Tuning a nanobody against a DUF2187 family protein

The target was a DUF2187 family protein from Lysinibacillus fusiformis, possibly one domain of it: MSSIIIVPAEVGQEIEWLNEIFNVKVKGIVLKQYENSVCVTILDYKEKHREMYNSDRTIVKHQRYNIIN

The starting binder was a nanobody: QVQLVESGGGLVQAGGSLRLSCAASESLSSLDIVGWFRQAPGPEREFVATIVIANGRTYYRNSVKGRFTISRDNAKNTVYLQMNNMKPEDTAVYYCAAFRIDPSRDEYVSIYWGQGTQVTVSS

The predicted pose of the binder on its target:
């Protein structure tokens, strides 16, 4: 039994998600909200995010992140 | 290139207040989100607060909610962080950050960081 109601993150909120290839939690700020996902900037400034992503932003499905407060 | 300059940091006693300023070299209306982040020795830079420029919505890290307020003055191209009831765990270098989505290239985001300002809360 799982909830199918997802409360999407709002623009300006911080979220956290797992990069499954590197098995590392990543954080970012929501830039845009789409129906099924958010566009988020990547905030890991320690340069390792550039090895995981080829730009400073990515798309994350609503089911794959947590809102951090 | 947007330049951000923080000011207002310093030493404060626990329970005290400080106001940080972040002056932008362009109109705030050219930015989508402005925020404050902080870094203490060791841990990663952590989110403190954001303001969405278009609608004025604000978001806070739970540990600062009710004590800190992010605000802006569009006429001065400045974003503020009012920090009240400060605690020793608030000690960090505070950074202003601005985020801009290029309207002609919706997939591009620009991130601008200030130089940081030290805030130290003594017990």
């Amino acid at each position: 039994m799982s909830s199918i109601i997802i409360v999407p993150a709002e623009v300006g909120q911080e979220i956290e998600w797992l990069n499954e290839i590197f098995n590392v939690k990543v954080k970012g700020i929501v830039l845009k909200q789409y129906e099924n996902s958010v566009c988020v900037t990547i905030l890991d400034y320690k340069e390792k995010h550039r090895e995981m992503y080829n730009s400073d932003r990515t798309i994350v499905k609503h089911q794959r992140y947590n809102i951090i407060n | 290139q947007v330049q951000l300059v923080e000011s207002g940091g310093g030493l404060v006693q626990a329970g005290g207040s400080l106001r940080l300023s972040c002056a932008a070299s362009e109109s705030l209306s050219s930015l989508d989100i402005v925020g404050w982040f902080r870094q203490a020795p060791g841990p990663e830079r952590e989110f403190v607060a954001t303001i969405v420029i278009a609608n004025g919505r604000t978001y806070y890290r739970n540990s600062v909610k009710g004590r800190f307020t992010i605000s802006r003055d569009n006429a001065k191209n400045t974003v503020y962080l009012q920090m009240n009831n400060m605690k020793p765990e608030d000690t960090a270098v505070y950074y202003c950050a601005a985020f801009r989505i290029d309207p002609s290239r919706d997939e591009y985001v620009s991130i601008y960081w200030g130089q940081g300002t030290q805030v130290t809360v003594s017990s």

All structures and binding outcomes here came from computation, not measurement. Residues are numbered sequentially along each chain, not by an antibody scheme, and swaps always refer to the binder.

The nanobody sat across the target's strands and adjoining loops. Its Ile33 in CDR1 lay against target Val11 and Leu31, while CDR2 met the target's stretch from Glu10 to Gln13. Framework Phe37 and Phe47 joined CDR3's Phe99 around target Ile29, and the rest of CDR3 reached target Leu31, Asp56 and Arg57. Each variant was built on and compared with the baseline, the best design up to that point.

V52F+F99L+D106S changed Val52, which rested on target Val11, Phe99, which covered target Ile29, Thr41 and Leu43, and Asp106, which grazed target Arg57. The modelled complex seemed far more loosely bound, with no reliable placement of the binder. Reshaping two hydrophobic contacts may have spoiled the fit, but no single swap could be blamed.

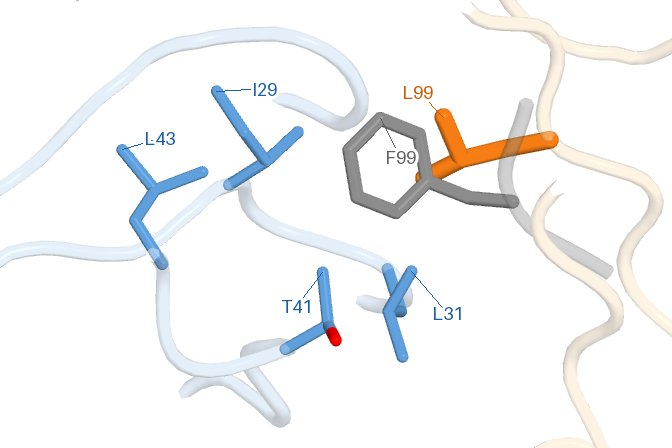
F99L near target Ile29, Leu31, Thr41 and Leu43, with the old side chain gray, the new one orange and target residues blue. Here and below, any dashes link polar atoms that lie close in one sampled model; the description keeps to bonds found in a majority of the models.

V109A shortened a CDR3 valine lying against target Leu31, Asp56 and Arg57. Predicted affinity improved, and this became the baseline. Ala109 only brushed target Asp56, but binder Ser110 gained a hydrogen bond to target Thr41, and binder Glu44 paired with target Lys48. Although some CDR3 contacts were lost, removing bulk probably let the loop settle better.

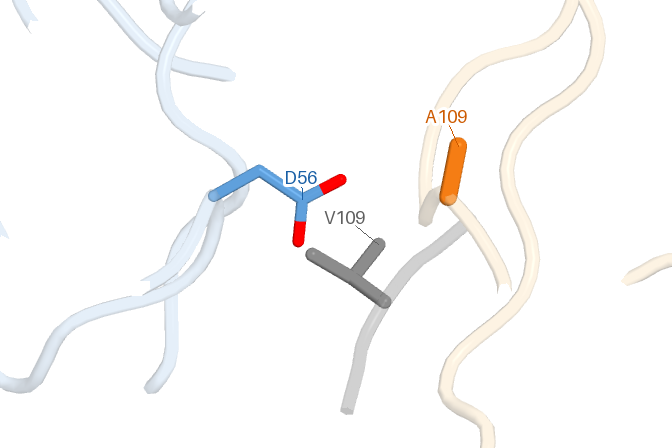
V109A beside target Asp56, with the old binder laid onto the new pose.

Y108I+S110T+I111V altered Tyr108, whose backbone bonded to target Arg57, Ser110, which hydrogen-bonded to target Thr41 and Asp56, and Ile111, which leaned on target Thr41 and Leu43. Binding was predicted to be severely compromised. Thr110 held no lasting contact, and Ile108 and Val111 only skimmed the target. Together, the swaps apparently unseated this stretch.

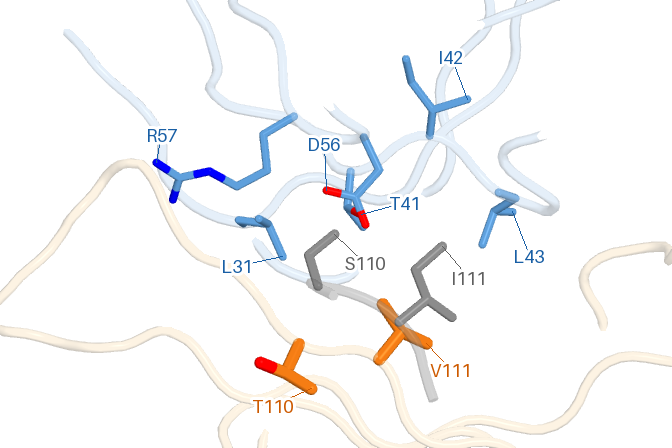
S110T and I111V near target Thr41, Leu43, Asp56 and Arg57.

V52L lengthened the CDR2 side chain resting on target Val11. The predicted complex seemed much less tightly bound. Leu52 kept that contact, but binder Ser110 lost its hydrogen bonds and binder Glu107 met target Tyr34 and Cys39. The extra bulk may have nudged the binder enough to disturb CDR3.

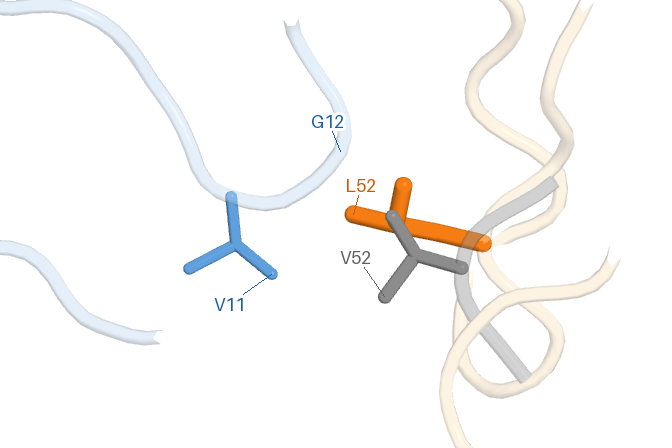
V52L beside target Val11 and Gly12.

S110Y replaced the serine bonded to target Thr41 and Asp56. Computed affinity worsened sharply. Tyr110 found no stable partner, probably because its ring held the hydroxyl too far out to reproduce serine's short-range bonds.

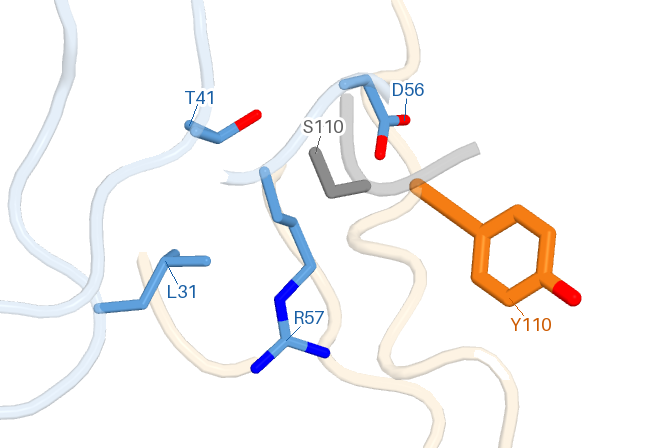
S110Y near target Leu31, Thr41, Asp56 and Arg57.

Y108F+S110D+I111K revisited the trio that contacted target Arg57, Asp56, Thr41 and Leu43. Predicted binding was badly compromised. Phe108 lay against target Ser55 and Asp56, and Lys111 formed a salt bridge with that aspartate, but Asp110 made no lasting contact. Repulsion from target Asp56 was a plausible cause, though not an isolated one.

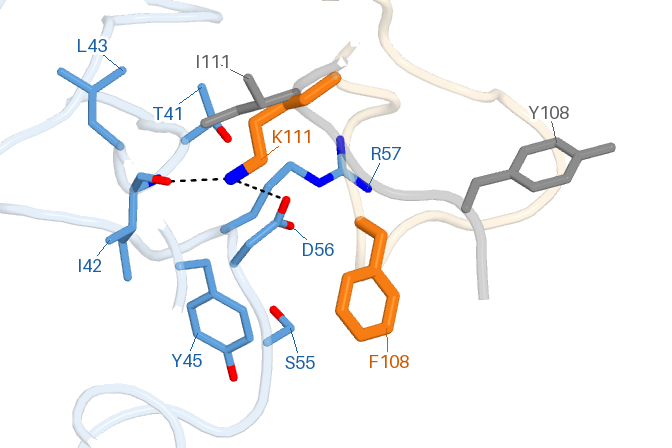
I111K and Y108F near target Ile42, Ser55, Asp56 and Arg57.

T50H+R57N+S110Y changed Thr50, bonded to the backbone of target Gly12, the binder's Arg57, now only grazing target Glu10, and Ser110, bonded to target Thr41 and Asp56. The modelled complex seemed far looser. The binder shifted, bringing His50 to target Tyr34, Asn57 near target Glu35 and Tyr110 to target Asn54, while binder Phe37 lost its hydrophobic contacts. S110Y had been damaging alone, so the CDR2 swaps could not be judged.

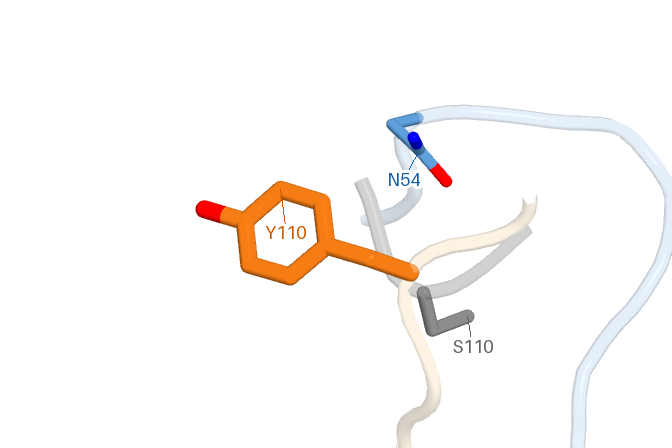
S110Y beside target Asn54, with the old binder laid onto the new pose.

I33D+V52L+D102E altered Ile33, which covered target Val11, Gly12 and Leu31, Val52, also on target Val11, and Asp102, whose backbone bonded to target Arg57. Predicted affinity fell steeply, and no dependable pose emerged. Burying a charge against hydrophobic side chains is usually costly, but V52L could have accounted for the drop by itself.

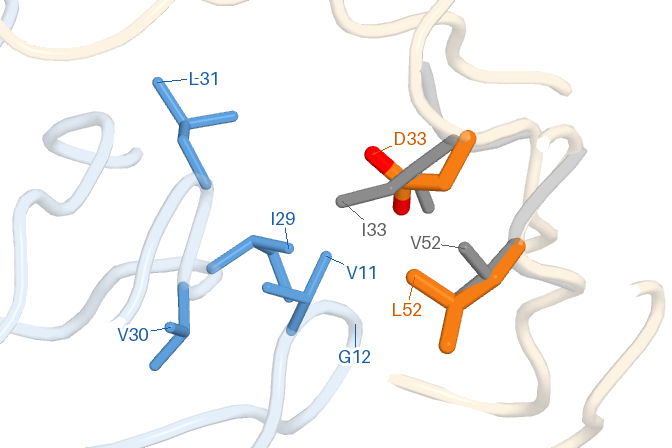
I33D and V52L near target Val11, Gly12 and Leu31, with the variant laid onto the earlier design's pose.

Y59N replaced a CDR2 tyrosine that hydrogen-bonded to target Glu10 and lay over target Gly12 and Gln13. Binding was computed to be heavily compromised. Asn59 still touched the latter two but bonded to the backbone of target Val11 instead, and binder Ser110 lost its bond to target Thr41. Asparagine probably lacked the ring's reach and breadth.

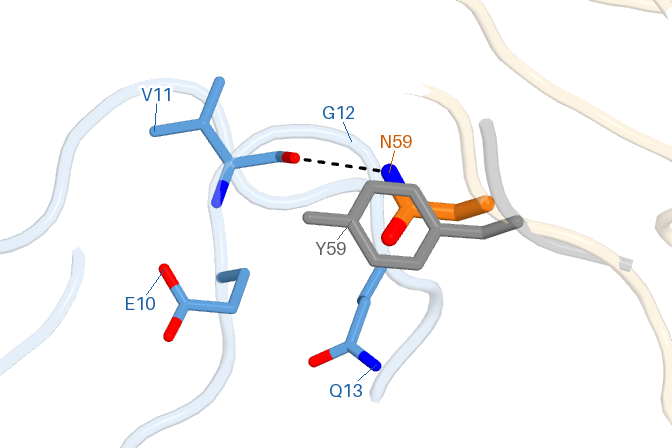
Y59N beside target Glu10, Val11, Gly12 and Gln13.

S110F exchanged the serine bonded to target Thr41 and Asp56 for phenylalanine. The predicted complex seemed much more loosely bound, with no trustworthy pose. A bulky ring without a hydroxyl presumably suited this polar spot poorly.

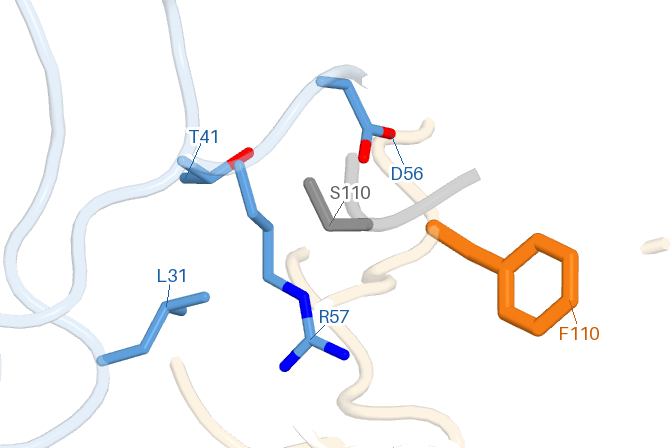
S110F near target Leu31, Thr41, Asp56 and Arg57.

F99Y added a hydroxyl to the ring covering target Ile29, Thr41 and Leu43. Predicted affinity worsened greatly, and the binder could not be placed with confidence. This largely hydrophobic patch may have offered the hydroxyl neither room nor a partner.

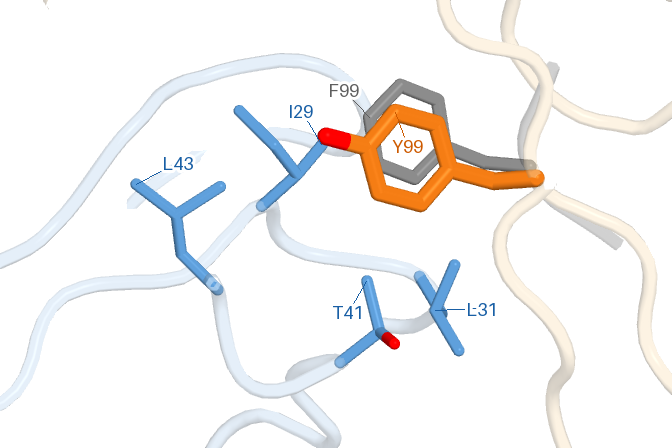
F99Y near target Ile29, Leu31, Thr41 and Leu43.

S110N substituted an amide for the hydroxyl at the contact with target Thr41 and Asp56. Modelled binding was strongly compromised. Asn110 kept no consistent contact, suggesting that polarity was insufficient without the appropriate length and geometry.

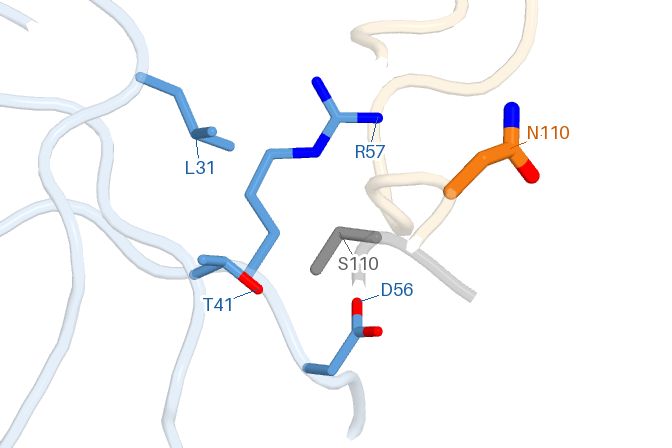
S110N near target Leu31, Thr41, Asp56 and Arg57.

D106P replaced a CDR3 aspartate that had no persistent contact with the target. The predicted complex seemed more tightly bound, and the swap joined V109A in the baseline. The backbone of Pro106 bonded to target Arg57, and binder Phe99 extended its contact to target Leu31. Proline restricts backbone motion and may have held the loop in a favorable shape.

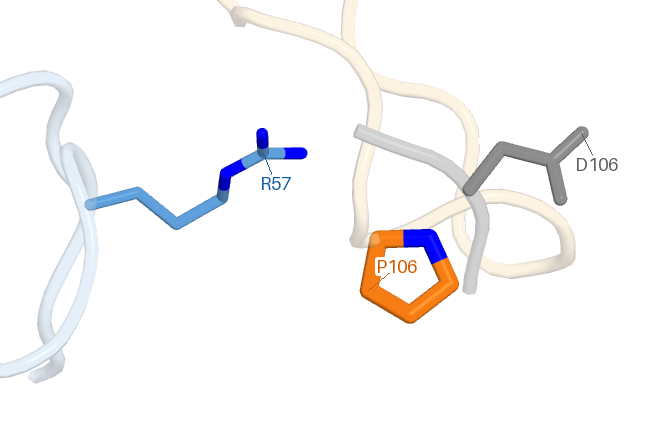
D106P beside target Arg57, with the old binder laid onto the new pose.

I33F enlarged the side chain over target Val11, Gly12 and Leu31. Computed affinity dropped a long way. Phe33 traded target Leu31 for Ile29 as the binder shifted. Binder Val52 left target Val11, and binder Arg57 and Tyr59 lost their bonds to target Glu10, so the ring seemed to have pried CDR2 away.

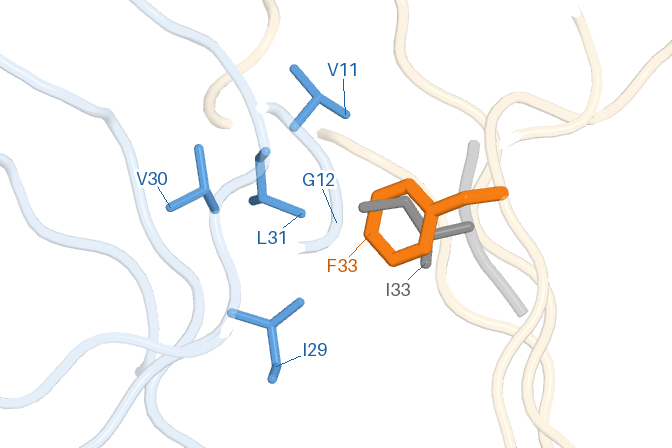
I33F near target Val11, Gly12, Ile29 and Leu31.

Y59N+D102L+I111M changed Tyr59, which lay along target Glu10, Gly12 and Gln13, Asp102, which brushed target Arg57, and Ile111, lightly touching target Thr41, Leu43 and Asp56. Predicted binding was severely compromised. Asn59 again bonded to target Val11's backbone instead of Glu10, Leu102 stayed peripheral, and Met111 rested on target Leu43. Given its earlier result alone, Y59N was the likeliest cause.

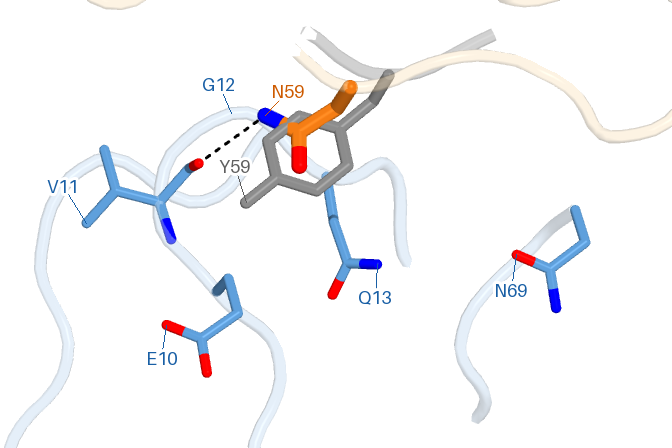
Y59N near target Glu10, Val11, Gly12 and Gln13.

S110T added a methyl group to the serine bonded to target Thr41 and Asp56. The modelled complex seemed far more loosely bound. Thr110 made no stable contact, and binder Ile33 lost touch with target Gly12 and Leu31. With these neighbors, the branched side chain apparently could not settle into place.

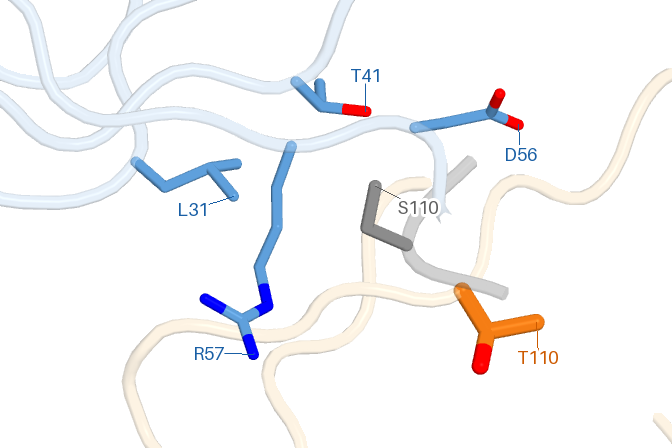
S110T near target Leu31, Thr41, Asp56 and Arg57.

P103E+S110T+I111T changed Pro103, which had no regular target contact, Ser110, bonded to target Thr41 and Asp56, and Ile111, which skimmed target Thr41, Leu43 and Asp56. Predicted affinity improved, and all three swaps entered the baseline. Glu103 formed a salt bridge with target Lys32 and a hydrogen bond with target Tyr34. Thr110 kept serine's bonds while nestling against target Leu31, Asp56 and Arg57, and Thr111 bonded to target Thr41. Since S110T alone had been harmful, its companions presumably made it acceptable, though their contributions could not be separated.

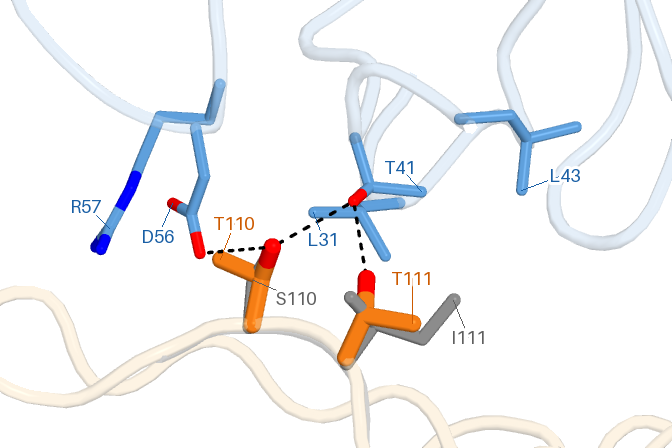
S110T and I111T near target Leu31, Thr41, Asp56 and Arg57.

Y108I replaced the tyrosine whose backbone bonded to target Arg57. Predicted affinity was essentially unaltered, and the baseline kept Tyr108. Ile108 made the same bond, suggesting that the backbone mattered more here than the side chain.

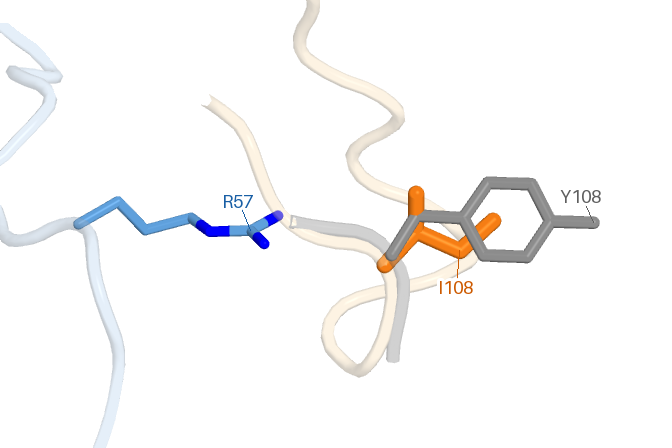
Y108I beside target Arg57.

The best design carried P103E+D106P+V109A+S110T+I111T, all in CDR3. It had a confidently modelled interface and was predicted to bind far better than the start.

Its sequence was: QVQLVESGGGLVQAGGSLRLSCAASESLSSLDIVGWFRQAPGPEREFVATIVIANGRTYYRNSVKGRFTISRDNAKNTVYLQMNNMKPEDTAVYYCAAFRIDESRPEYATTYWGQGTQVTVSS

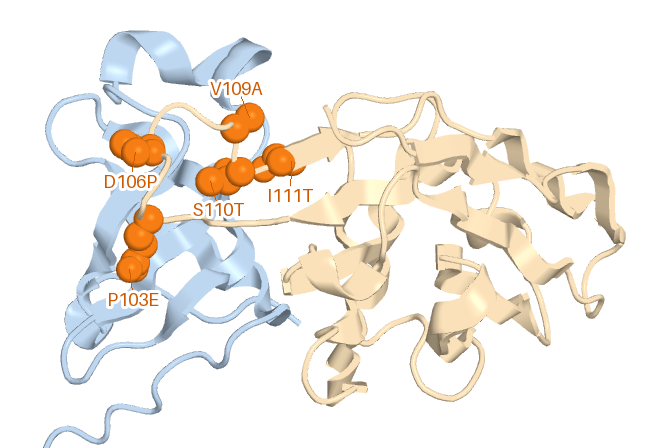
The whole final complex, with the target pale blue, the binder pale orange and side chains that differ from the start as orange spheres.

Against this target, the predictions favored closely fitted hydrophobic residues: binder Ile33 and Val52 on target Val11, and binder Phe99 over target Ile29, Thr41 and Leu43, with framework Phe37 and Phe47 alongside. They also favored binder Tyr59, whose ring covered target Gly12 and Gln13 while reaching target Glu10. Binder Thr50 and Arg57 bonded to the same stretch but were never tested singly.

In CDR3, the predictions favored a small residue at 109, proline at 106 and a short hydroxyl side chain at 110 for target Thr41 and Asp56. Threonine served there only together with binder Glu103, facing target Lys32 and Tyr34, and binder Thr111, facing target Thr41. Position 108 tolerated isoleucine. The swaps they disfavored were extra bulk at 33 or 52, tyrosine at 99, asparagine at 59, and a ring or amide at 110. Acidic residues at 33 or 110 also looked unpromising, though they appeared only in combinations.